# Reading a Binding Site on a RelE/StbE Family Toxin, One Mutation at a Time

A phenylalanine sits on a strand of this target, and a nanobody loop tyrosine lies against it. Around that greasy patch are charged residues: an arginine on the next strand, a lysine further along, and a glutamate, a serine and another arginine on the helices. A binder here has to satisfy both characters at once.

The target is a RelE/StbE family addiction module toxin from bacteria. The binder is a nanobody of 122 residues, and both chains are numbered sequentially as shown. The structures are computed models, and every reported effect on binding likewise rests on a computed interface score, not an experiment.

Target sequence: MTVVYLESARKQLKRLDNSIRRRILDYMDEVAQLKNPESRGKMLVGKLHGFWRYRVGDYRILCRINDKALVITVIKLGHRSAVYNA

Starting nanobody, the first baseline: QVQLQESGGGLVQAGGSLRLSCAASGSISRILMMGWYRQAPGKEREFVATIYFDGVTNYADSVKGRFTISRDNAKNTVYLQMNSLKPEDTAVYYCAVLAEPDDDPDSLYAYWGQGTQVTVSS

This is the structural model for those sequences.
Amino acid sequence: MTVVYLESARKQLKRLDNSIRRRILDYMDEVAQLKNPESRGKMLVGKLHGFWRYRVGDYRILCRINDKALVITVIKLGHRSAVYNA
Amino acid sequence: QVQLQESGGGLVQAGGSLRLSCAASGSISRILMMGWYRQAPGKEREFVATIYFDGVTNYADSVKGRFTISRDNAKNTVYLQMNSLKPEDTAVYYCAVLAEPDDDPDSLYAYWGQGTQVTVSS
Repeated sequence: MTVVYLESARKQLKRLDNSIRRRILDYMDEVAQLKNPESRGKMLVGKLHGFWRYRVGDYRILCRINDKALVITVIKLGHRSAVYNA
Repeated sequence: QVQLQESGGGLVQAGGSLRLSCAASGSISRILMMGWYRQAPGKEREFVATIYFDGVTNYADSVKGRFTISRDNAKNTVYLQMNSLKPEDTAVYYCAVLAEPDDDPDSLYAYWGQGTQVTVSS
């Protein structure tokens, strides 16, 4: 699959320390090469139904997975203390 | 602020059709999802259909094959085409939007419409 970063996620990556940013980028590239990228993530429920979450250390990564287009879109990411409450 | 304007509800005979519309307006940076939920008297609000920013759709089993969700990206408007309506489809239908507001793009907010009544008579 191809990994695409939305502008909000790109801005969030720019604010991170270089080592953490590299870890996240490398992790998402690794996930996209899996037979089943969903196996590494958690499908969310409620208001975030149909979205997926990945974890890299203390960071959480909110995604959409489009199996037909073969694209994983990273929507947002942030430290676990910065909660996404939809 | 984000405003949702719903329309298209009403009274229809079983087997008939209705089309619901919901237009989102206001200070919106990005819409991630638009959808429809419904609530019948004495029941919990239930999922009906969603459409995501990537064009993927999802439907409750009870409406698959009868309802079609679509979106006009230029108008930030979502539609629900409801065909082959049954008395069991009688409910208040709520538009829901998951979006990033302009003034806080790091946050996600869920916005709800006022609801529109759909009544299907036998």

In the starting model, the binder's Tyr52 (CDR2) packs on the target's Phe51 and Arg64 and hydrogen-bonds to the backbone of His49. Its neighbor Phe53 reaches Leu6, Arg64, Thr73 and Ile75, while Asp54 forms a salt bridge with Arg64. Leu32 (CDR1) packs on Phe51 and Ile75. In CDR3, Glu100 pairs with Lys76 and hydrogen-bonds to Ser8, and Asp106 pairs with Arg15.

Each trial changes the current baseline. A mutation is carried forward only if the variant becomes the new baseline.

## Trial 1: D54Y

Q: Is the predicted binding of the nanobody to the target lower or higher after D54Y?

A: Much lower, by prediction, so the baseline keeps Asp54. This CDR2 aspartate forms a salt bridge with the target's Arg64. With tyrosine there, the model finds no reliable docked arrangement, so no new contacts can be read. A likely reason is that tyrosine has no negative charge to offer the arginine.

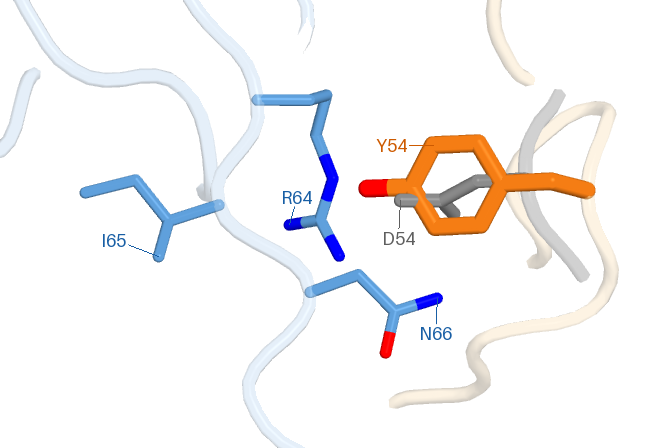
D54Y laid onto the earlier design's pose, with the old side chain gray, the new one orange, and the target's Arg64, Ile65 and Asn66 blue. These views use one predicted model apiece and draw its polar contacts as dashes; only those that persist from model to model count as bonds in the text.

## Trial 2: S107K

Q: Is the S107K variant predicted to strengthen or weaken binding to the target?

A: Predicted to strengthen it, and Lys107 joins the baseline. Position 107 is in CDR3, at the rim of the interface. Serine only grazes the target's Lys76; the new lysine makes similarly light contact with Lys76 and Asn85. These contacts are too slight to explain the gain, particularly as two lysines would be expected to repel each other.

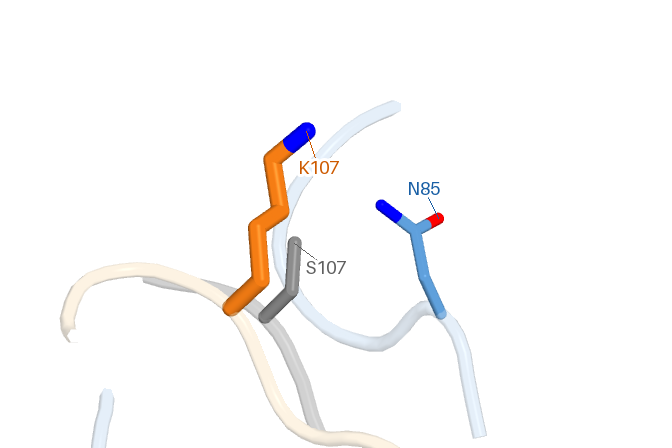
S107K, shown with the target's Asn85.

## Trial 3: L32D and Y52E

Q: Does the pair L32D and Y52E weaken or strengthen predicted binding to the target?

A: It weakens it severely, in the model's estimate, and neither mutation is kept. Leu32 packs on the target's Phe51 and Ile75, while Tyr52 covers Gly50, Phe51 and Arg64 and bonds to the backbone of His49. The variant has no trustworthy predicted pose. Putting two acids where greasy and aromatic side chains sat probably suits Phe51 poorly, but this trial cannot divide the blame between them.

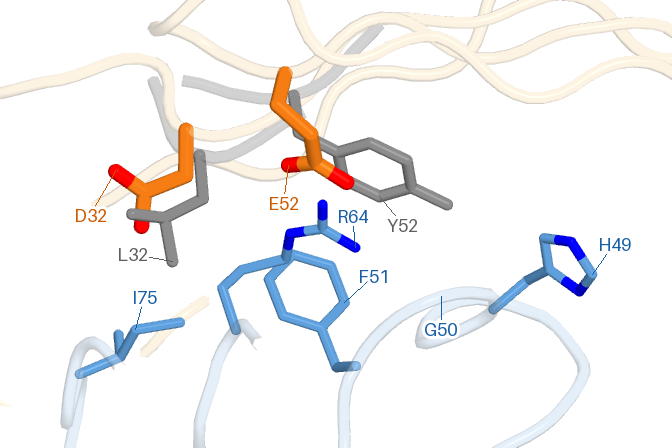
L32D and Y52E laid onto the earlier design's pose, near the target's His49, Gly50, Phe51, Arg64 and Ile75.

## Trial 4: Y52D and D54S

Q: Estimate whether Y52D together with D54S improves, impairs or maintains binding.

A: It likely impairs binding, with a large predicted drop, and the baseline is unchanged. The pair replaces the tyrosine lying on Phe51 and the aspartate paired with Arg64. The prediction again gives no dependable placement. Losing an aromatic ring and a negative charge together could plausibly account for this, though the two effects stay tangled.

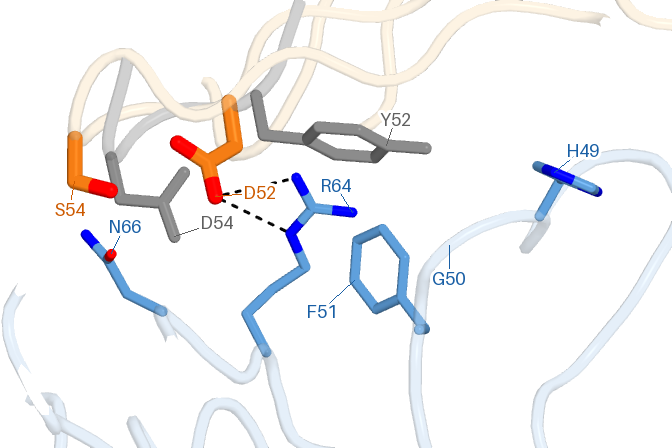
Y52D and D54S, with the target's His49, Gly50, Phe51, Arg64 and Asn66.

## Trial 5: Y52S

Q: Is the Y52S variant a predicted improvement over the baseline for binding the target?

A: No, it's a long step backward by prediction, and Tyr52 stays. This time position 52 changes alone. Serine is polar, like the tyrosine hydroxyl, but small and without a ring, and the model loses its confident pose. The inference is that the tyrosine's bulk over Gly50, Phe51 and Arg64 matters, and that a small polar group cannot stand in for it.

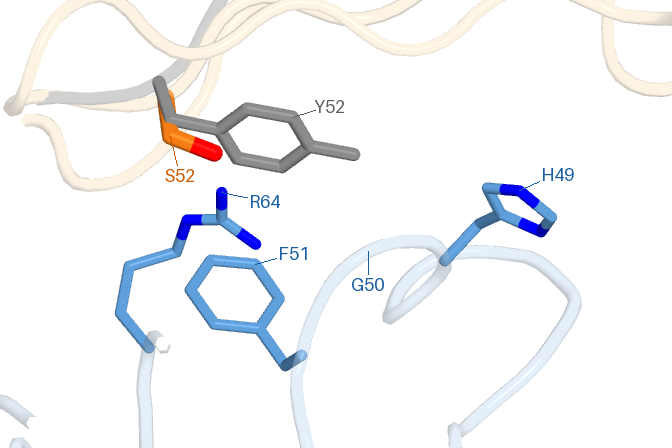
Y52S, with the target's His49, Gly50, Phe51 and Arg64.

## Trial 6: A110Y

Q: Would the A110Y variant be expected to bind the target less well than the baseline?

A: No, it is expected to bind better, and Tyr110 is carried forward alongside Lys107. Position 110 lies late in CDR3, against the target's Lys47. Alanine already packs there, and tyrosine packs on the same residue. The partner is unchanged, so the likeliest benefit is size: a larger aromatic side chain can cover more of the lysine.

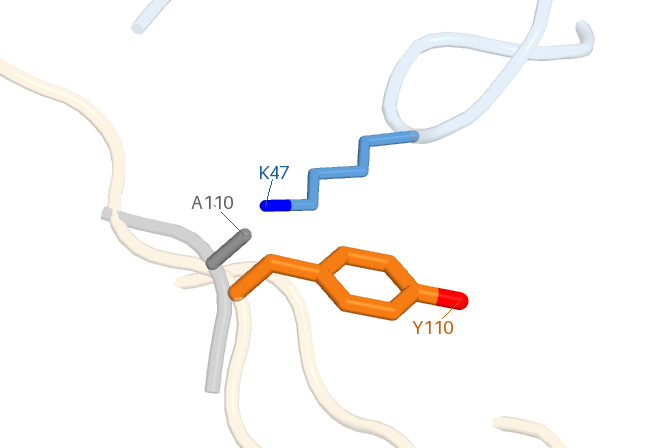
A110Y, beside the target's Lys47.

## Trial 7: D54N and V56R

Q: Is predicted binding to the target lower or higher after D54N and V56R together?

A: Far lower, in the prediction, and both are dropped. Asp54 holds the salt bridge with the target's Arg64, while Val56, also in CDR2, only brushes Arg64 and Asn66. No reliable pose emerges for the variant. Asparagine is close to aspartate in size but neutral, and Arg56 brings positive charge near an arginine; either could hurt, and the trial does not separate them.

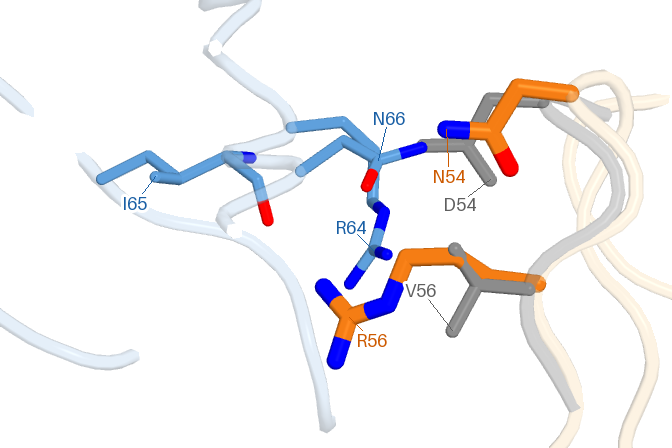
D54N and V56R laid onto the earlier design's pose, with the target's Arg64, Ile65 and Asn66.

## Trial 8: F53S

Q: Is the F53S variant predicted to strengthen or weaken binding to the target?

A: Predicted to weaken it greatly, so Phe53 remains. In the baseline this CDR2 phenylalanine packs on the target's Leu6, Arg64, Thr73 and Ile75. Serine keeps no lasting contact with any of them, probably because it is too small and polar to fill the space. Elsewhere, Asp106 loses a hydrogen bond to Gln12, while its backbone gains one to Lys76.

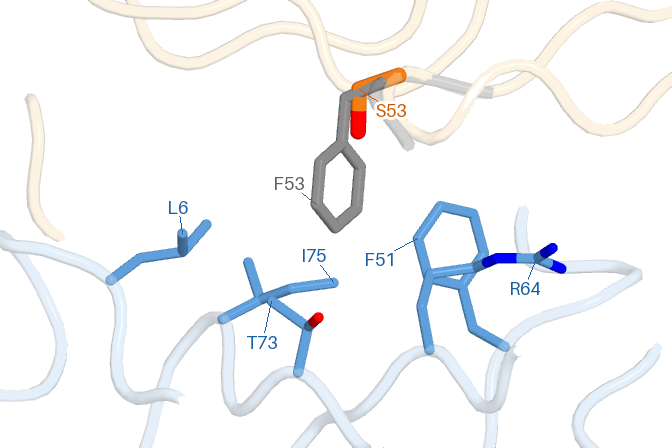
F53S, with the target's Leu6, Phe51, Arg64, Thr73 and Ile75.

## Trial 9: T50R and P101L

Q: Does the pair T50R and P101L weaken or strengthen predicted binding to the target?

A: It strengthens it, according to the model, and both mutations enter the baseline. Thr50, in CDR2, has no steady contact with the target, whereas Arg50 packs on His49 and hydrogen-bonds to it. Position 101, in CDR3, has no steady contact before or after. Met33 gives up its packing on Phe51. The new His49 contacts are a plausible source of the gain, but a contribution from Leu101 cannot be excluded.

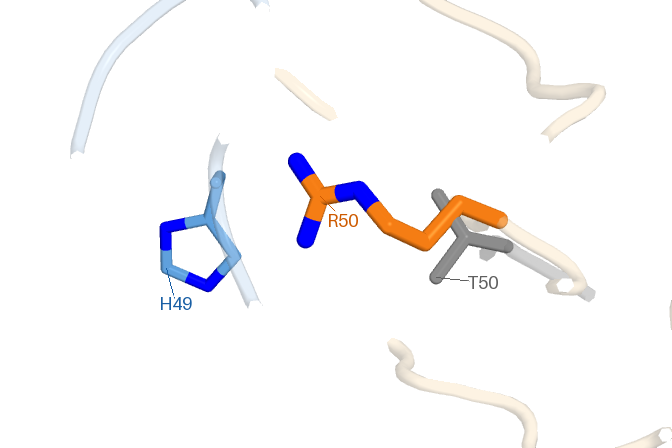
T50R, with the target's His49.

## Trial 10: L32M and Y52N

Q: Estimate whether L32M together with Y52N improves, impairs or maintains binding.

A: It likely impairs binding, and heavily, so Leu32 and Tyr52 both stay. Methionine is greasy like leucine, so position 32 changes little in character. Position 52 swaps an aromatic ring for a small polar amide, and the predicted pose is no longer dependable. Suspicion falls on Asn52, though this pair alone cannot prove it.

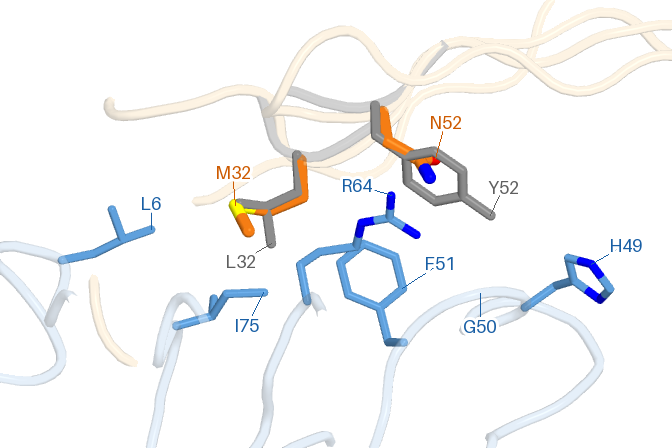
L32M and Y52N laid onto the earlier design's pose, near the target's Leu6, His49, Gly50, Phe51, Arg64 and Ile75.

## Trial 11: E100P

Q: Is the E100P variant a predicted improvement over the baseline for binding the target?

A: No, it's a predicted step backward, though not a collapse, and Glu100 is retained. This CDR3 glutamate forms a salt bridge with the target's Lys76 and hydrogen-bonds to Ser8. Proline, with no charge, makes no steady contact. The backbone hydrogen bond to Lys76 also passes from Pro105 to Asp106. Losing the charge pairing is the simplest explanation.

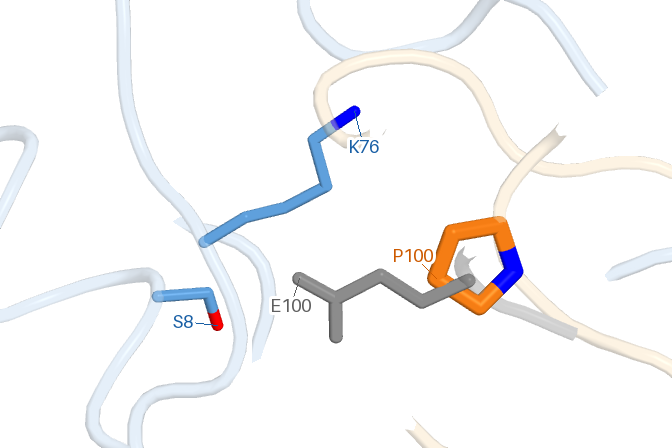
E100P, with the target's Ser8 and Lys76.

## Trial 12: R50Y

Q: Would the R50Y variant be expected to bind the target less well than the baseline?

A: Yes, less well, by prediction, so Arg50 stays. Tyrosine still packs on the target's His49 but lacks the hydrogen bond that arginine makes. That lost bond may explain the decline. The result also suggests that Arg50 is doing useful work in the baseline, whatever Leu101 contributes.

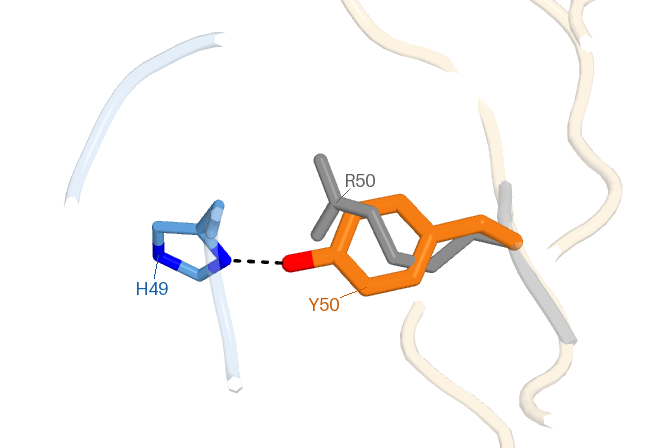
R50Y, beside the target's His49.

## Trial 13: L32M

Q: Is predicted binding to the target lower or higher after L32M?

A: Neither; it is essentially the same, and the baseline keeps Leu32. Met32 still packs on the target's Phe51 and Ile75 and adds Leu6. One greasy side chain seems to replace another without much consequence. Since methionine alone is tolerated, the heavy loss in Trial 10 points more firmly at Asn52.

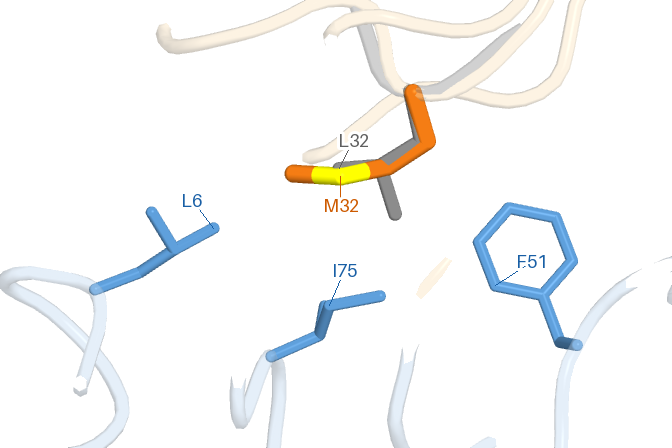
L32M, with the target's Leu6, Phe51 and Ile75.

## Trial 14: P105T

Q: Is the P105T variant predicted to strengthen or weaken binding to the target?

A: Neither; predicted binding stays about the same, and Pro105 is kept. This CDR3 residue uses its backbone, not its side chain, to hydrogen-bond to the target's Lys76. Threonine's backbone makes the same bond, which probably explains why the swap matters so little.

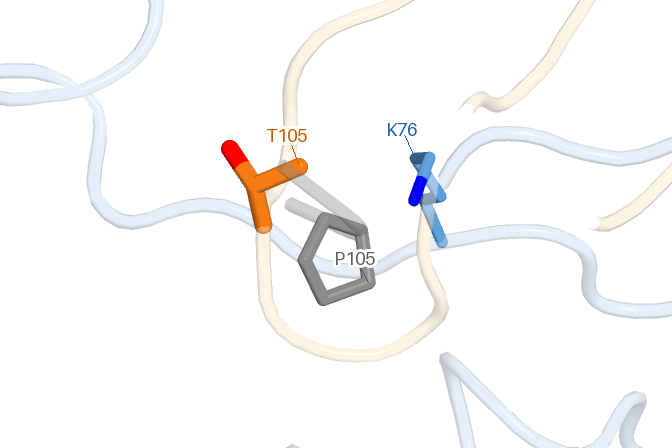
P105T, beside the target's Lys76.

## Trial 15: Y52R

Q: Does Y52R weaken or strengthen predicted binding to the target?

A: It weakens it drastically, in the model, and Tyr52 stays. Arginine is large, so bulk alone is evidently not enough here. It has no aromatic ring for Phe51 and brings positive charge close to the target's Arg64, a likely source of repulsion. The model again offers no pose worth trusting.

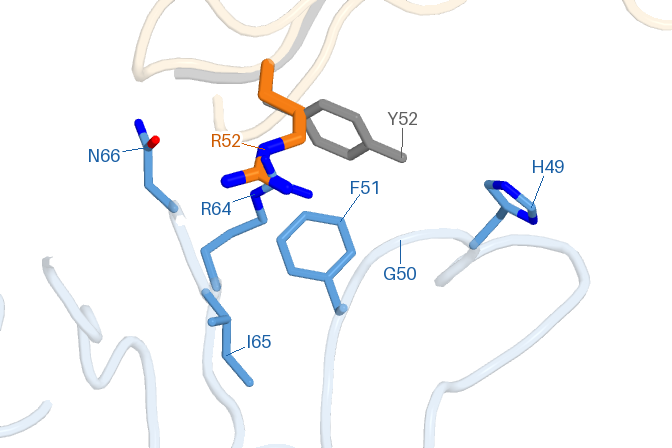
Y52R laid onto the earlier design's pose, with the target's His49, Gly50, Phe51, Arg64, Ile65 and Asn66.

## Trial 16: V56L

Q: Estimate whether V56L improves, impairs or maintains binding.

A: It likely maintains binding, and Val56 remains in the baseline. Leu56 packs on the target's Asn66, which valine only grazes, and Asp54 now packs on Arg64. Against that, Phe53 loses its contact with Leu6. These small gains and losses may roughly cancel.

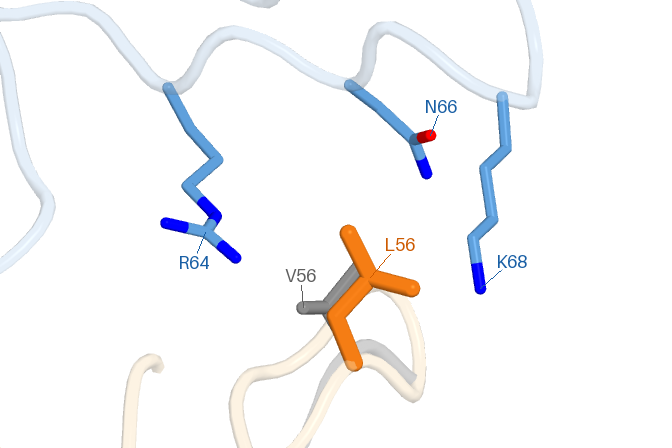
V56L, with the target's Arg64, Asn66 and Lys68.

## The final design

The best design is the baseline left after Trial 9. It carries S107K, A110Y, T50R and P101L, and its predicted binding is far better than the starting nanobody's. The model places its interface with confidence.

Final nanobody: QVQLQESGGGLVQAGGSLRLSCAASGSISRILMMGWYRQAPGKEREFVARIYFDGVTNYADSVKGRFTISRDNAKNTVYLQMNSLKPEDTAVYYCAVLAELDDDPDKLYYYWGQGTQVTVSS

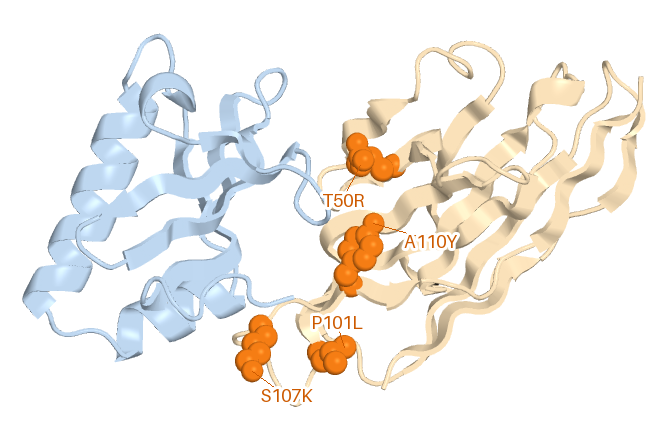
The whole final complex, target pale blue and binder pale orange, with the side chains that differ from the start as orange spheres.

## What this target wants from a binder

The predictions favor a tyrosine at binder position 52, over the target's Phe51. Serine and arginine each fail there alone, and aspartate, glutamate and asparagine fail in pairs, so small, charged or non-aromatic replacements are best avoided. Position 53 favors a large aromatic side chain over serine, and position 32 a greasy one, with leucine and methionine about equal.

Charge needs matching. Position 54 favors aspartate facing Arg64: tyrosine fails alone, while serine and asparagine fail only in company. Position 100 favors glutamate, facing Lys76, over proline. At position 50, arginine is preferred to tyrosine beside His49, and at position 110 tyrosine is preferred to alanine against Lys47.

Some positions are forgiving. Position 105 accepts proline or threonine, and position 56 accepts valine or leucine. Lys107 is favored without a clear explanation, and the value of Leu101 remains unresolved. The pattern to carry away is an aromatic and greasy center, acids facing the target's basic residues, and no small polar substitutes in the middle.